An arginine on a loop, next to a helical surface bearing phenylalanine, leucine and tyrosine side chains, marks this site on a DUF4939 domain-containing protein from Pleosporales. The binder is a nanobody, numbered sequentially along its chain. All structures and binding effects here are model predictions, and experiments might show something different.

Target sequence: MSDTPMNTPNETSSSRTKVARPDLFHGDRHKLEDWILQFDLFFRFEDEKVDPTNRGLLMASYMRGTAATWIKPYLNKYMDDNDDDDDVKRMFEDHPTFKDKLRQQL

Starting nanobody: QVKLEESGGGLVQAGGSLRLSCAASGSSIINMLVGWFRQAPGKEREFVADILGLPRYRYYADSVKGRFTIYRDNYKNTVYLQMNSLKPEDTAVYYCNAHDLRSGEEYWGQGTQVTVSS

The predicted pose of the binder on its target:
């Protein structure tokens, strides 16, 4: 039976399709779903896999402007060894929850 | 305040290697997305590679993948870019950039020149 090509017509250097680096996100709400999609594709297809519990932190590292300002207090709580906020921990470590939080708050 | 000091640039023949260093002071690089960008004369600055310490993550532009390696030394608070199989097209000023996740601030180094002769 004939094969179904997985790749786009523009890849050249390996046996798998390379995924572009996700864009920086500056807080523009109507770009949010496209940005989330960029990261979903990146997590699925990029060679260096990111553990699902760390995907929120990586996405946060690509936030700038008003997005960075919004997430800063959550990041500070999450990275504070002396802060044990279960909701913030779940926000970063449960990736579907992270994406839902973005949709609700941004 | 965070300062980034780049070093390791220079003149090298095509096929050669260089290692760039970006030494940070004022805060730990483990909380930073640190990247290298380059700008050739008359061109826009382009992304080369970045690294995040927690979580451990690295990404490379297609034009350098397989030839360049980004890595960090937490003890020296320094990010390195090992550049192998250099081409004249790699000639540019290379800039270190850091985005501190805790403060939200972004920092740039002064740039270091890399010149690859044929």
């Amino acid at each position: 039976m004939s094969d179904t090509p997985m790749n786009t017509p523009n890849e050249t250097s390996s046996s798998r399709t390379k995924v572009a680096r996700p864009d920086l996100f500056h807080g523009d709400r109507h770009k949010l779903e496209d940005w989330i999609l960029q990261f979903d594709l990146f997590f699925r297809f990029e060679d260096e896999k990111v553990d699902p519990t760390n995907r929120g932190l990586l996405m946060a590292s690509y936030m700038r402007g008003t997005a960075a300002t919004w997430i800063k207090p959550y990041l500070n709580k999450y990275m504070d060894d002396n802060d044990d906020d279960d909701d913030v921990k779940r926000m970063f470590e449960d990736h579907p929850t992270f994406k839902d939080k973005l949709r609700q708050q941004l | 305040q965070v300062k980034l000091e780049e070093s390791g640039g220079g003149l090298v023949q095509a096929g050669g290697s260089l290692r760039l260093s970006c030494a940070a002071s004022g805060s730990s690089i483990i909380n930073m997305l640190v990247g290298w960008f380059r700008q050739a004369p008359g061109k826009e600055r382009e992304f080369v590679a970045d690294i995040l310490g927690l979580p451990r993550y690295r990404y490379y532009a297609d034009s350098v993948k397989g030839r360049f390696t980004i890595y960090r030394d937490n003890y020296k608070n320094t990010v390195y870019l090992q550049m192998n199989s250099l081409k004249p097209e790699d000639t540019a000023v290379y800039y270190c950039n850091a985005h501190d996740l805790r403060s939200g601030e972004e920092y740039w180094g002064q740039g270091t020149q890399v010149t690859v002769s044929s």

That arginine is the target's Arg21. The nanobody's CDR2 loop meets it along with target Phe42, Leu58 and Tyr62, while CDR3 reaches target Ser61, Arg64, Asn76 and Met79. Each mutant is compared with the reference, the best design so far, which is initially the starting nanobody.

What does L33M do in CDR1? Predicted binding stays about the same, and the reference is unchanged. Methionine rests against target Ser61 and Tyr62 as leucine does, so one flexible hydrophobic side chain seems able to stand in for another. Hydrogen bonds from binder Asp50 to target Tyr62 and from binder His99 to the target's Ser61 backbone disappear without an evident net cost.

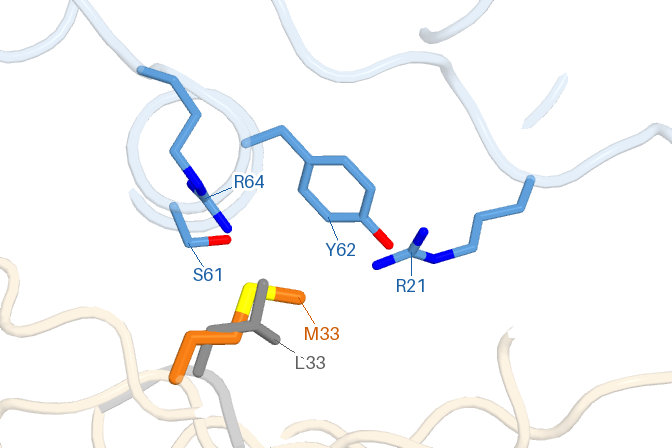
L33M is shown with the old side chain in gray, the new one in orange, and target Arg21, Ser61, Tyr62 and Arg64 in blue. Throughout, dashed lines are the polar contacts of just the one model drawn; the text follows the consensus of the predictions, so the two can differ.

How does R58I fare in CDR2? This mutant is expected to be a far weaker binder. The binder's arginine forms a salt bridge with target Glu48, which isoleucine cannot do, and the model no longer places the nanobody reliably. That alone does not tell us whether the trouble is losing arginine or gaining isoleucine.

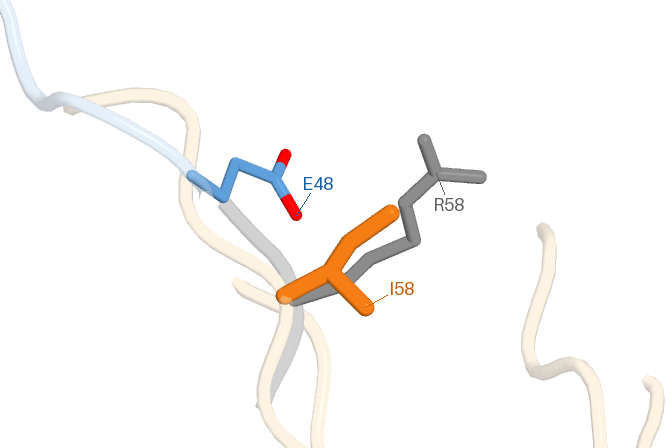
R58I is overlaid on the reference pose beside target Glu48.

What follows from Y59R, next door? The modelled interface deteriorates sharply. Binder Tyr59 hydrogen-bonds to the backbone of target Val19 and Arg21 and lies against Arg21, Phe42 and Glu46. The mutant has no dependable pose, plausibly because it gives up the aromatic ring and brings a positive charge close to the target's arginine.

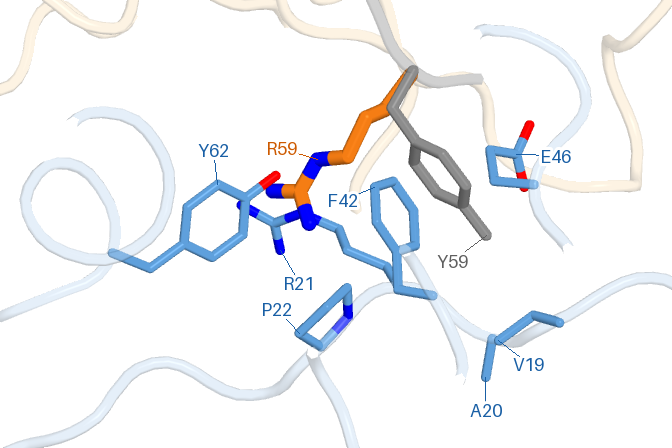
Y59R is laid onto the reference pose, with target residues including Val19, Arg21, Phe42 and Glu46.

Does L33H make a difference? The model sees essentially no change in binding, so leucine stays. Histidine keeps the contacts with target Ser61 and Tyr62 and adds a hydrogen bond to the Ser61 backbone. Meanwhile, binder His99 loses its bond to that backbone and binder Lys65 its salt bridge with target Glu46, so gains and losses may cancel.

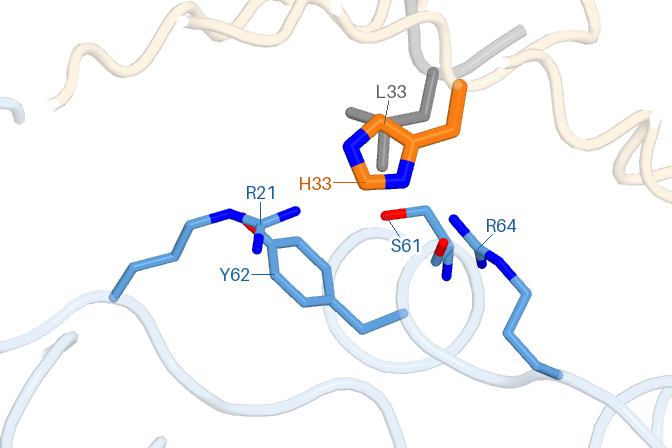
L33H appears with target Arg21, Ser61, Tyr62 and Arg64.

What happens with D50I in CDR2? The substitution is predicted to weaken binding greatly. Binder Asp50 pairs its negative charge with target Arg21 and accepts a hydrogen bond from target Tyr62. Isoleucine can do neither and would probably leave these polar groups facing hydrocarbon, although the mutant's placement is too uncertain to show this.

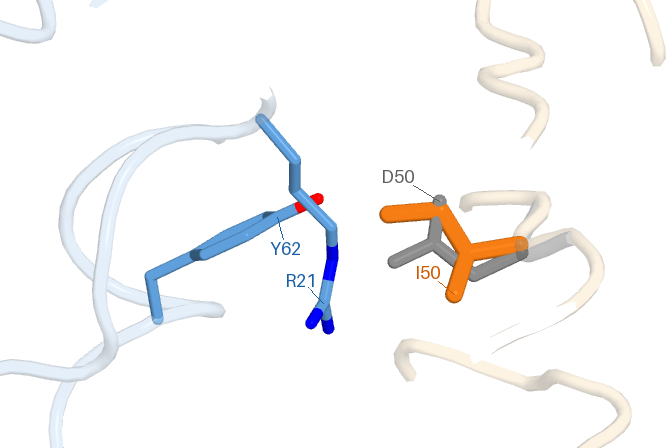
D50I is superimposed on the reference pose near target Arg21 and Tyr62.

And what of R58T? The modelled interface improves, and this mutant becomes the reference. The salt bridge with target Glu48 is gone, and threonine makes no lasting contact with the target, so the contacts do not explain the gain. The bridge is evidently dispensable, which suggests that the R58I result reflects isoleucine itself, perhaps its larger, wholly nonpolar side chain.

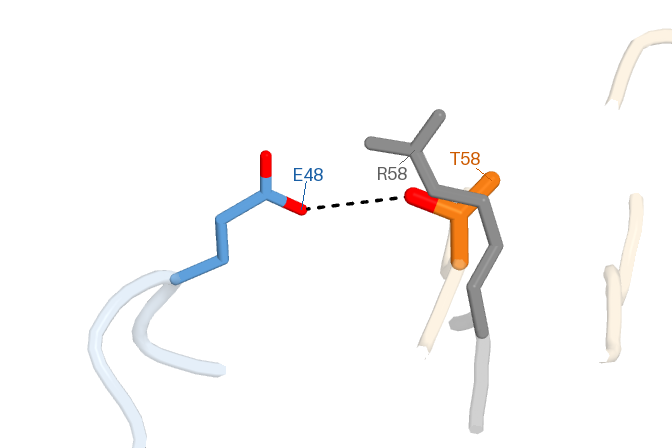
R58T is drawn with target Glu48.

How does the model respond to L101A in CDR3? It expects a weaker binder. Leucine sits against target Ser61, whereas alanine only grazes Ala60, Ser61, Ala68 and Leu75. The nanobody shifts, its Arg102 meeting target Leu75 and its His99 losing the hydrogen bond to the target's Ser61 backbone. Leucine's bulk probably helps to seat the loop against these helices.

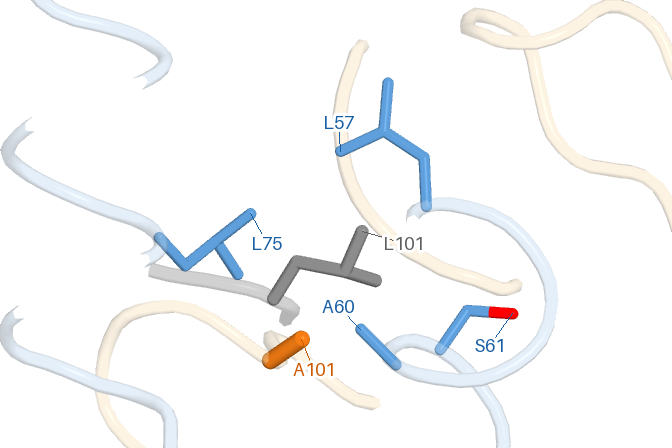
L101A is shown among target Leu57, Ala60, Ser61 and Leu75.

What is the effect of R102V, one position along? By the model, this mutant is less likely to bind. In the reference, binder Arg102 hydrogen-bonds to target Asn76 through both backbone and side chain and leans on target Met79. Valine merely brushes target Lys72 and Asn76, and seems too short to replace that packing, besides lacking a polar group.

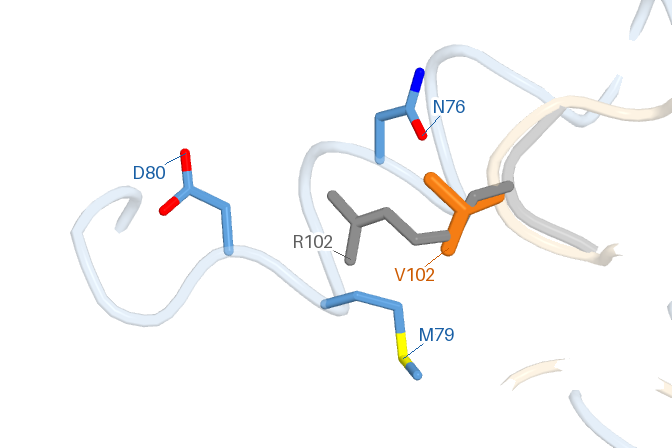
R102V appears beside target Asn76, Met79 and Asp80.

What about an aromatic ring there, with R102F? Predicted binding is much weaker, and Arg102 stays. No convincing arrangement of the complex emerges, so the new contacts are unknown. Phenylalanine offers bulk but no side-chain hydrogen bond to target Asn76. Together with valine, it suggests that this position suits a long, flexible side chain with a polar tip.

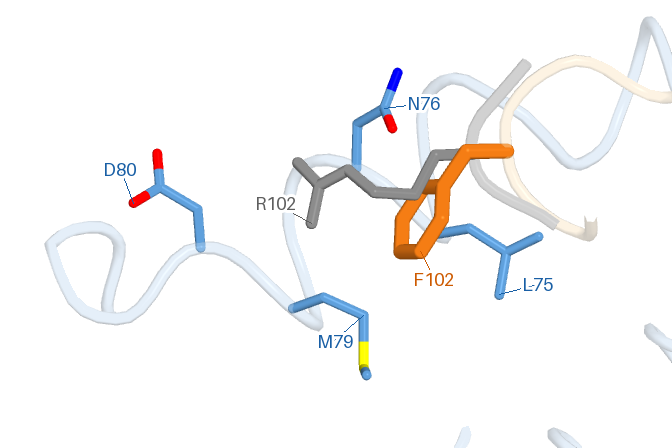
R102F is drawn with target Leu75, Asn76, Met79 and Asp80.

Where does Y57V in CDR2 lead? The mutant is far less likely to bind, by the model. In the reference, binder Tyr57 lays its ring against target Phe42 and Leu58 and hydrogen-bonds to target Tyr62. The model cannot settle on a position for the mutant, perhaps because valine has neither the reach nor the hydroxyl for this partly hydrophobic, partly polar patch.

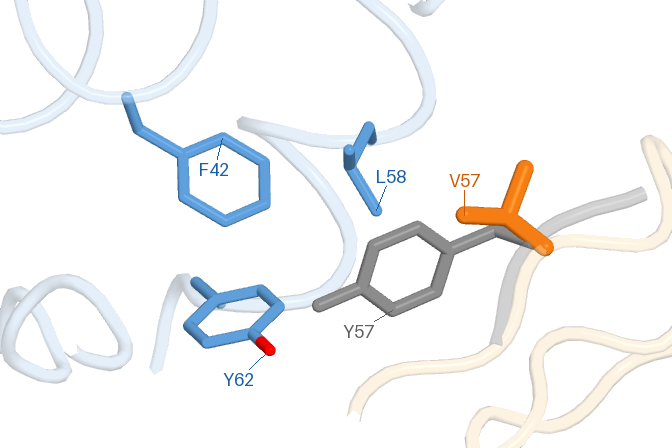
Y57V is overlaid on the reference pose with target Phe42, Leu58 and Tyr62.

What comes of G104L in CDR3? The modelled interface deteriorates. Glycine has no persistent contact with the target, while leucine reaches target Ala68 and Lys72, and binder Leu101 gains contact with target Met79. However, binder Arg102 loses its backbone and side-chain hydrogen bonds to target Asn76, a loss that the extra packing apparently does not repay.

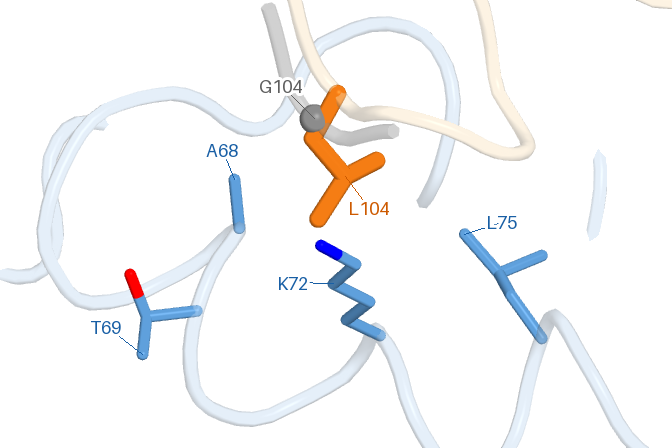
L104 from the G104L substitution is shown near target Ala68, Thr69, Lys72 and Leu75.

How does N97W play out at the start of CDR3? It is predicted to weaken binding severely. Binder Asn97 makes only glancing contact with target Arg64, and with tryptophan the model finds no trustworthy fit. The large ring may crowd the interface or disturb the loop, since a light contact need not mean there is room to spare.

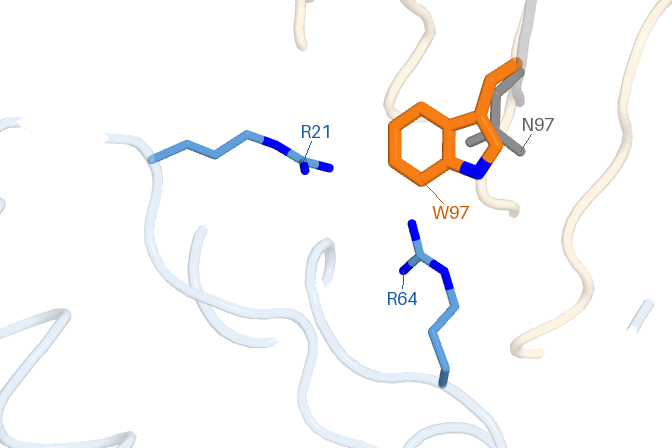
N97W is laid onto the reference pose beside target Arg21 and Arg64.

What does G104F bring? This mutant is expected to be a weaker binder, so glycine remains. Phenylalanine spreads over target Ala68, Ile71, Lys72 and Leu75, where glycine makes no steady contact, but binder Arg102 loses its side-chain hydrogen bond to target Asn76. Both bulky replacements disturb that pairing, suggesting that glycine's small size or flexibility helps the loop to present Arg102.

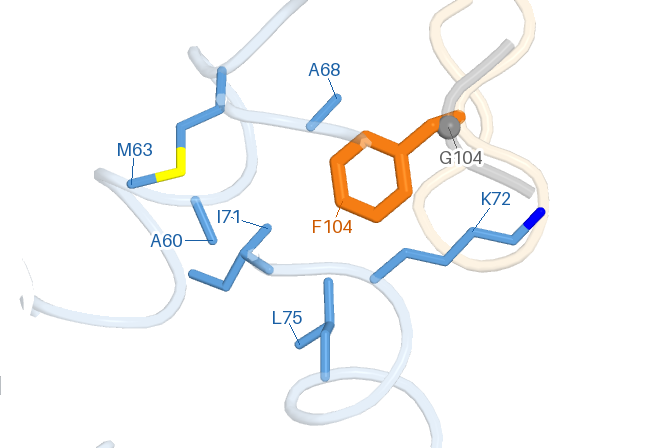
G104F appears with target residues including Ala68, Ile71, Lys72 and Leu75.

What happens when H99F exchanges one ring for another in CDR3? The substitution is predicted to strengthen binding, and it joins R58T in the reference. Histidine hydrogen-bonds to the target's Ser61 backbone and to Arg64, against which it also rests. Phenylalanine gives up those bonds and fits against target Ser61, Arg64 and Ala68. A nonpolar ring may better suit the alanine methyl group and the hydrocarbon stem of the arginine, and it costs less to remove from water.

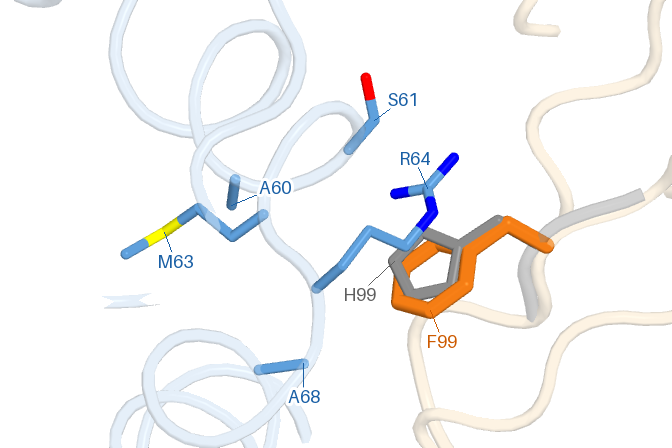
H99F is shown among target Ala60, Ser61, Met63, Arg64 and Ala68.

How does Y57L compare with this new reference? The modelled interface deteriorates greatly. Leucine keeps contact with target Leu58 and picks up Val50, but loses tyrosine's packing against target Phe42 and its hydrogen bond to target Tyr62. Binder Leu52 also leaves target Ser61. As with valine, hydrophobic character alone appears insufficient, though neither mutant separates the value of the ring from that of the hydroxyl.

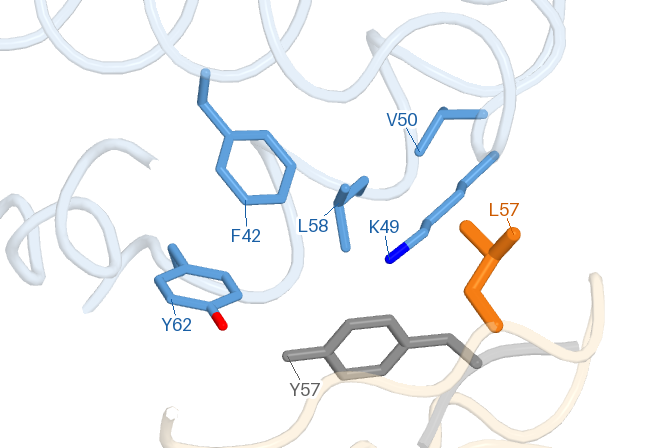
Y57L is drawn with target Phe42, Lys49, Val50, Leu58 and Tyr62.

What does adding a hydroxyl through F99Y do? It makes the nanobody less likely to bind, by the model, and Phe99 is retained. Tyrosine stays against target Arg64 and hydrogen-bonds to the target's Met63 backbone, but no longer packs against Ser61 and Ala68. Binder Leu101 loses target Leu75, while binder Asp62 gains target Lys18. Accommodating the hydroxyl may pull the ring out of its better position.

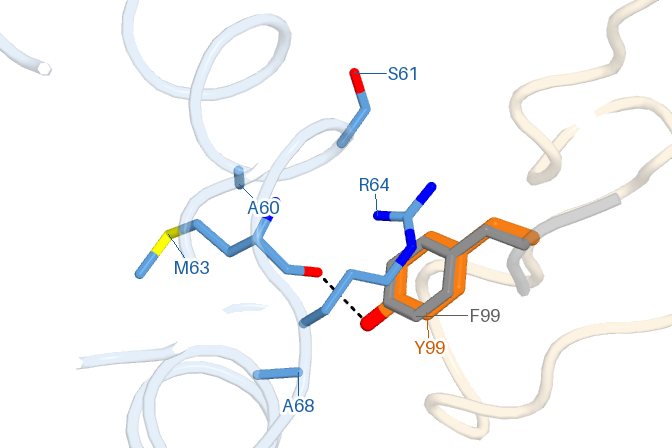
F99Y appears with target Ala60, Ser61, Met63, Arg64 and Ala68.

What results from P55I in CDR2? This mutant is expected to be a far stronger binder and becomes the reference. Proline touches target Asn54 and Leu57, whereas isoleucine keeps only Asn54, and the neighboring binder Leu54 gains contact with target Met79. These modest changes hardly explain so large an effect. Removing proline's backbone constraint may let the loop settle more favorably against the helices.

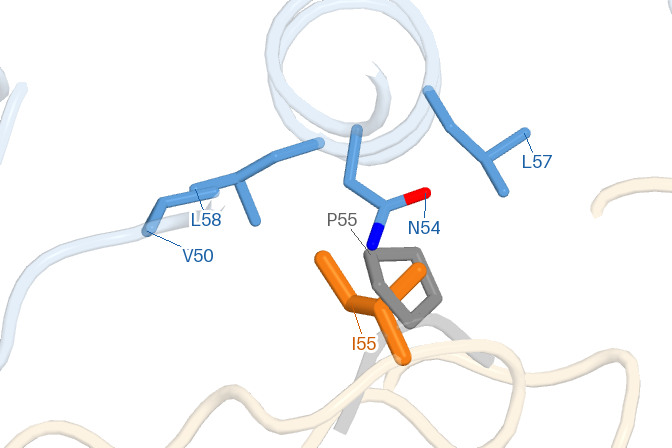
P55I is shown beside target Val50, Asn54, Leu57 and Leu58.

How does D50V fare? It is predicted to weaken binding drastically and is not kept. The salt bridge with target Arg21 and the hydrogen bond to target Tyr62 vanish, leaving valine in faint contact with Tyr62, and binder Leu52 slips off target Ser61. Since isoleucine also does badly here, aspartate's charge and hydrogen bonding are probably what matter.

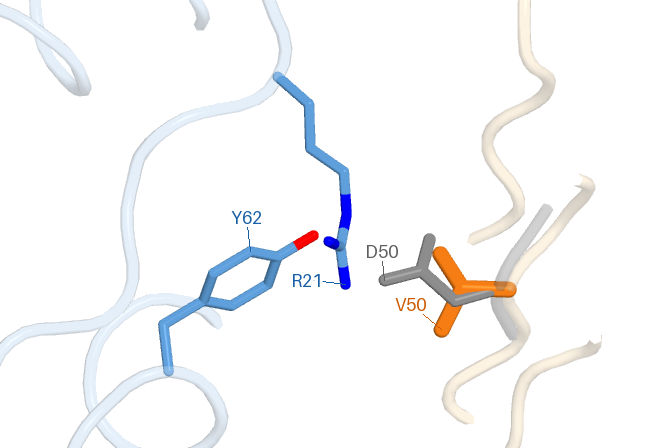
D50V is drawn with target Arg21 and Tyr62.

The best design overall carries R58T, H99F and P55I, and is expected to be a far stronger binder than the starting nanobody, with a confidently modelled interface.

Final nanobody: QVKLEESGGGLVQAGGSLRLSCAASGSSIINMLVGWFRQAPGKEREFVADILGLIRYTYYADSVKGRFTIYRDNYKNTVYLQMNSLKPEDTAVYYCNAFDLRSGEEYWGQGTQVTVSS

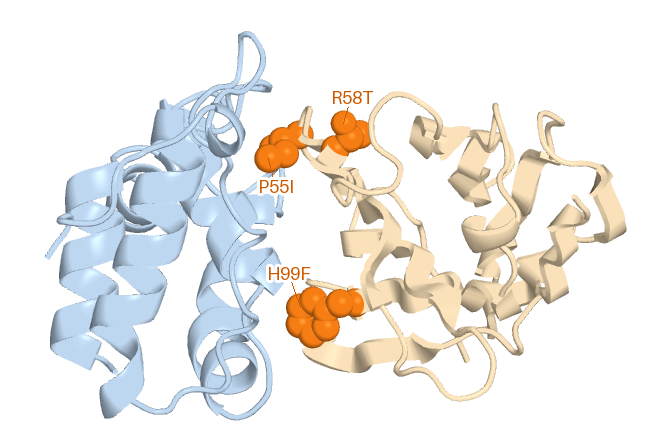
The whole final complex is shown with the target in pale blue, the binder in pale orange and the side chains that differ from the start as orange spheres.

Against this target, the predictions favor a CDR2 with aspartate at position 50 to meet target Arg21 and Tyr62, and tyrosines at 57 and 59 to combine hydrogen bonds with packing around target Phe42. They prefer isoleucine to proline at binder position 55, and small, polar threonine to arginine or isoleucine at 58. Position 33 in CDR1 is more forgiving, accepting leucine, methionine or histidine.

In CDR3, the predictions favor a nonpolar aromatic ring at 99 against target Arg64 and Ala68, leucine's bulk at 101, and arginine at 102 to engage target Asn76 and Met79. They argue against aliphatic replacements at binder positions 50 and 57, arginine at 59, tryptophan at 97, a hydroxyl on the ring at 99 and hydrophobic residues at 102. They also disfavor bulk at 104, where added packing comes with lost hydrogen bonding to target Asn76.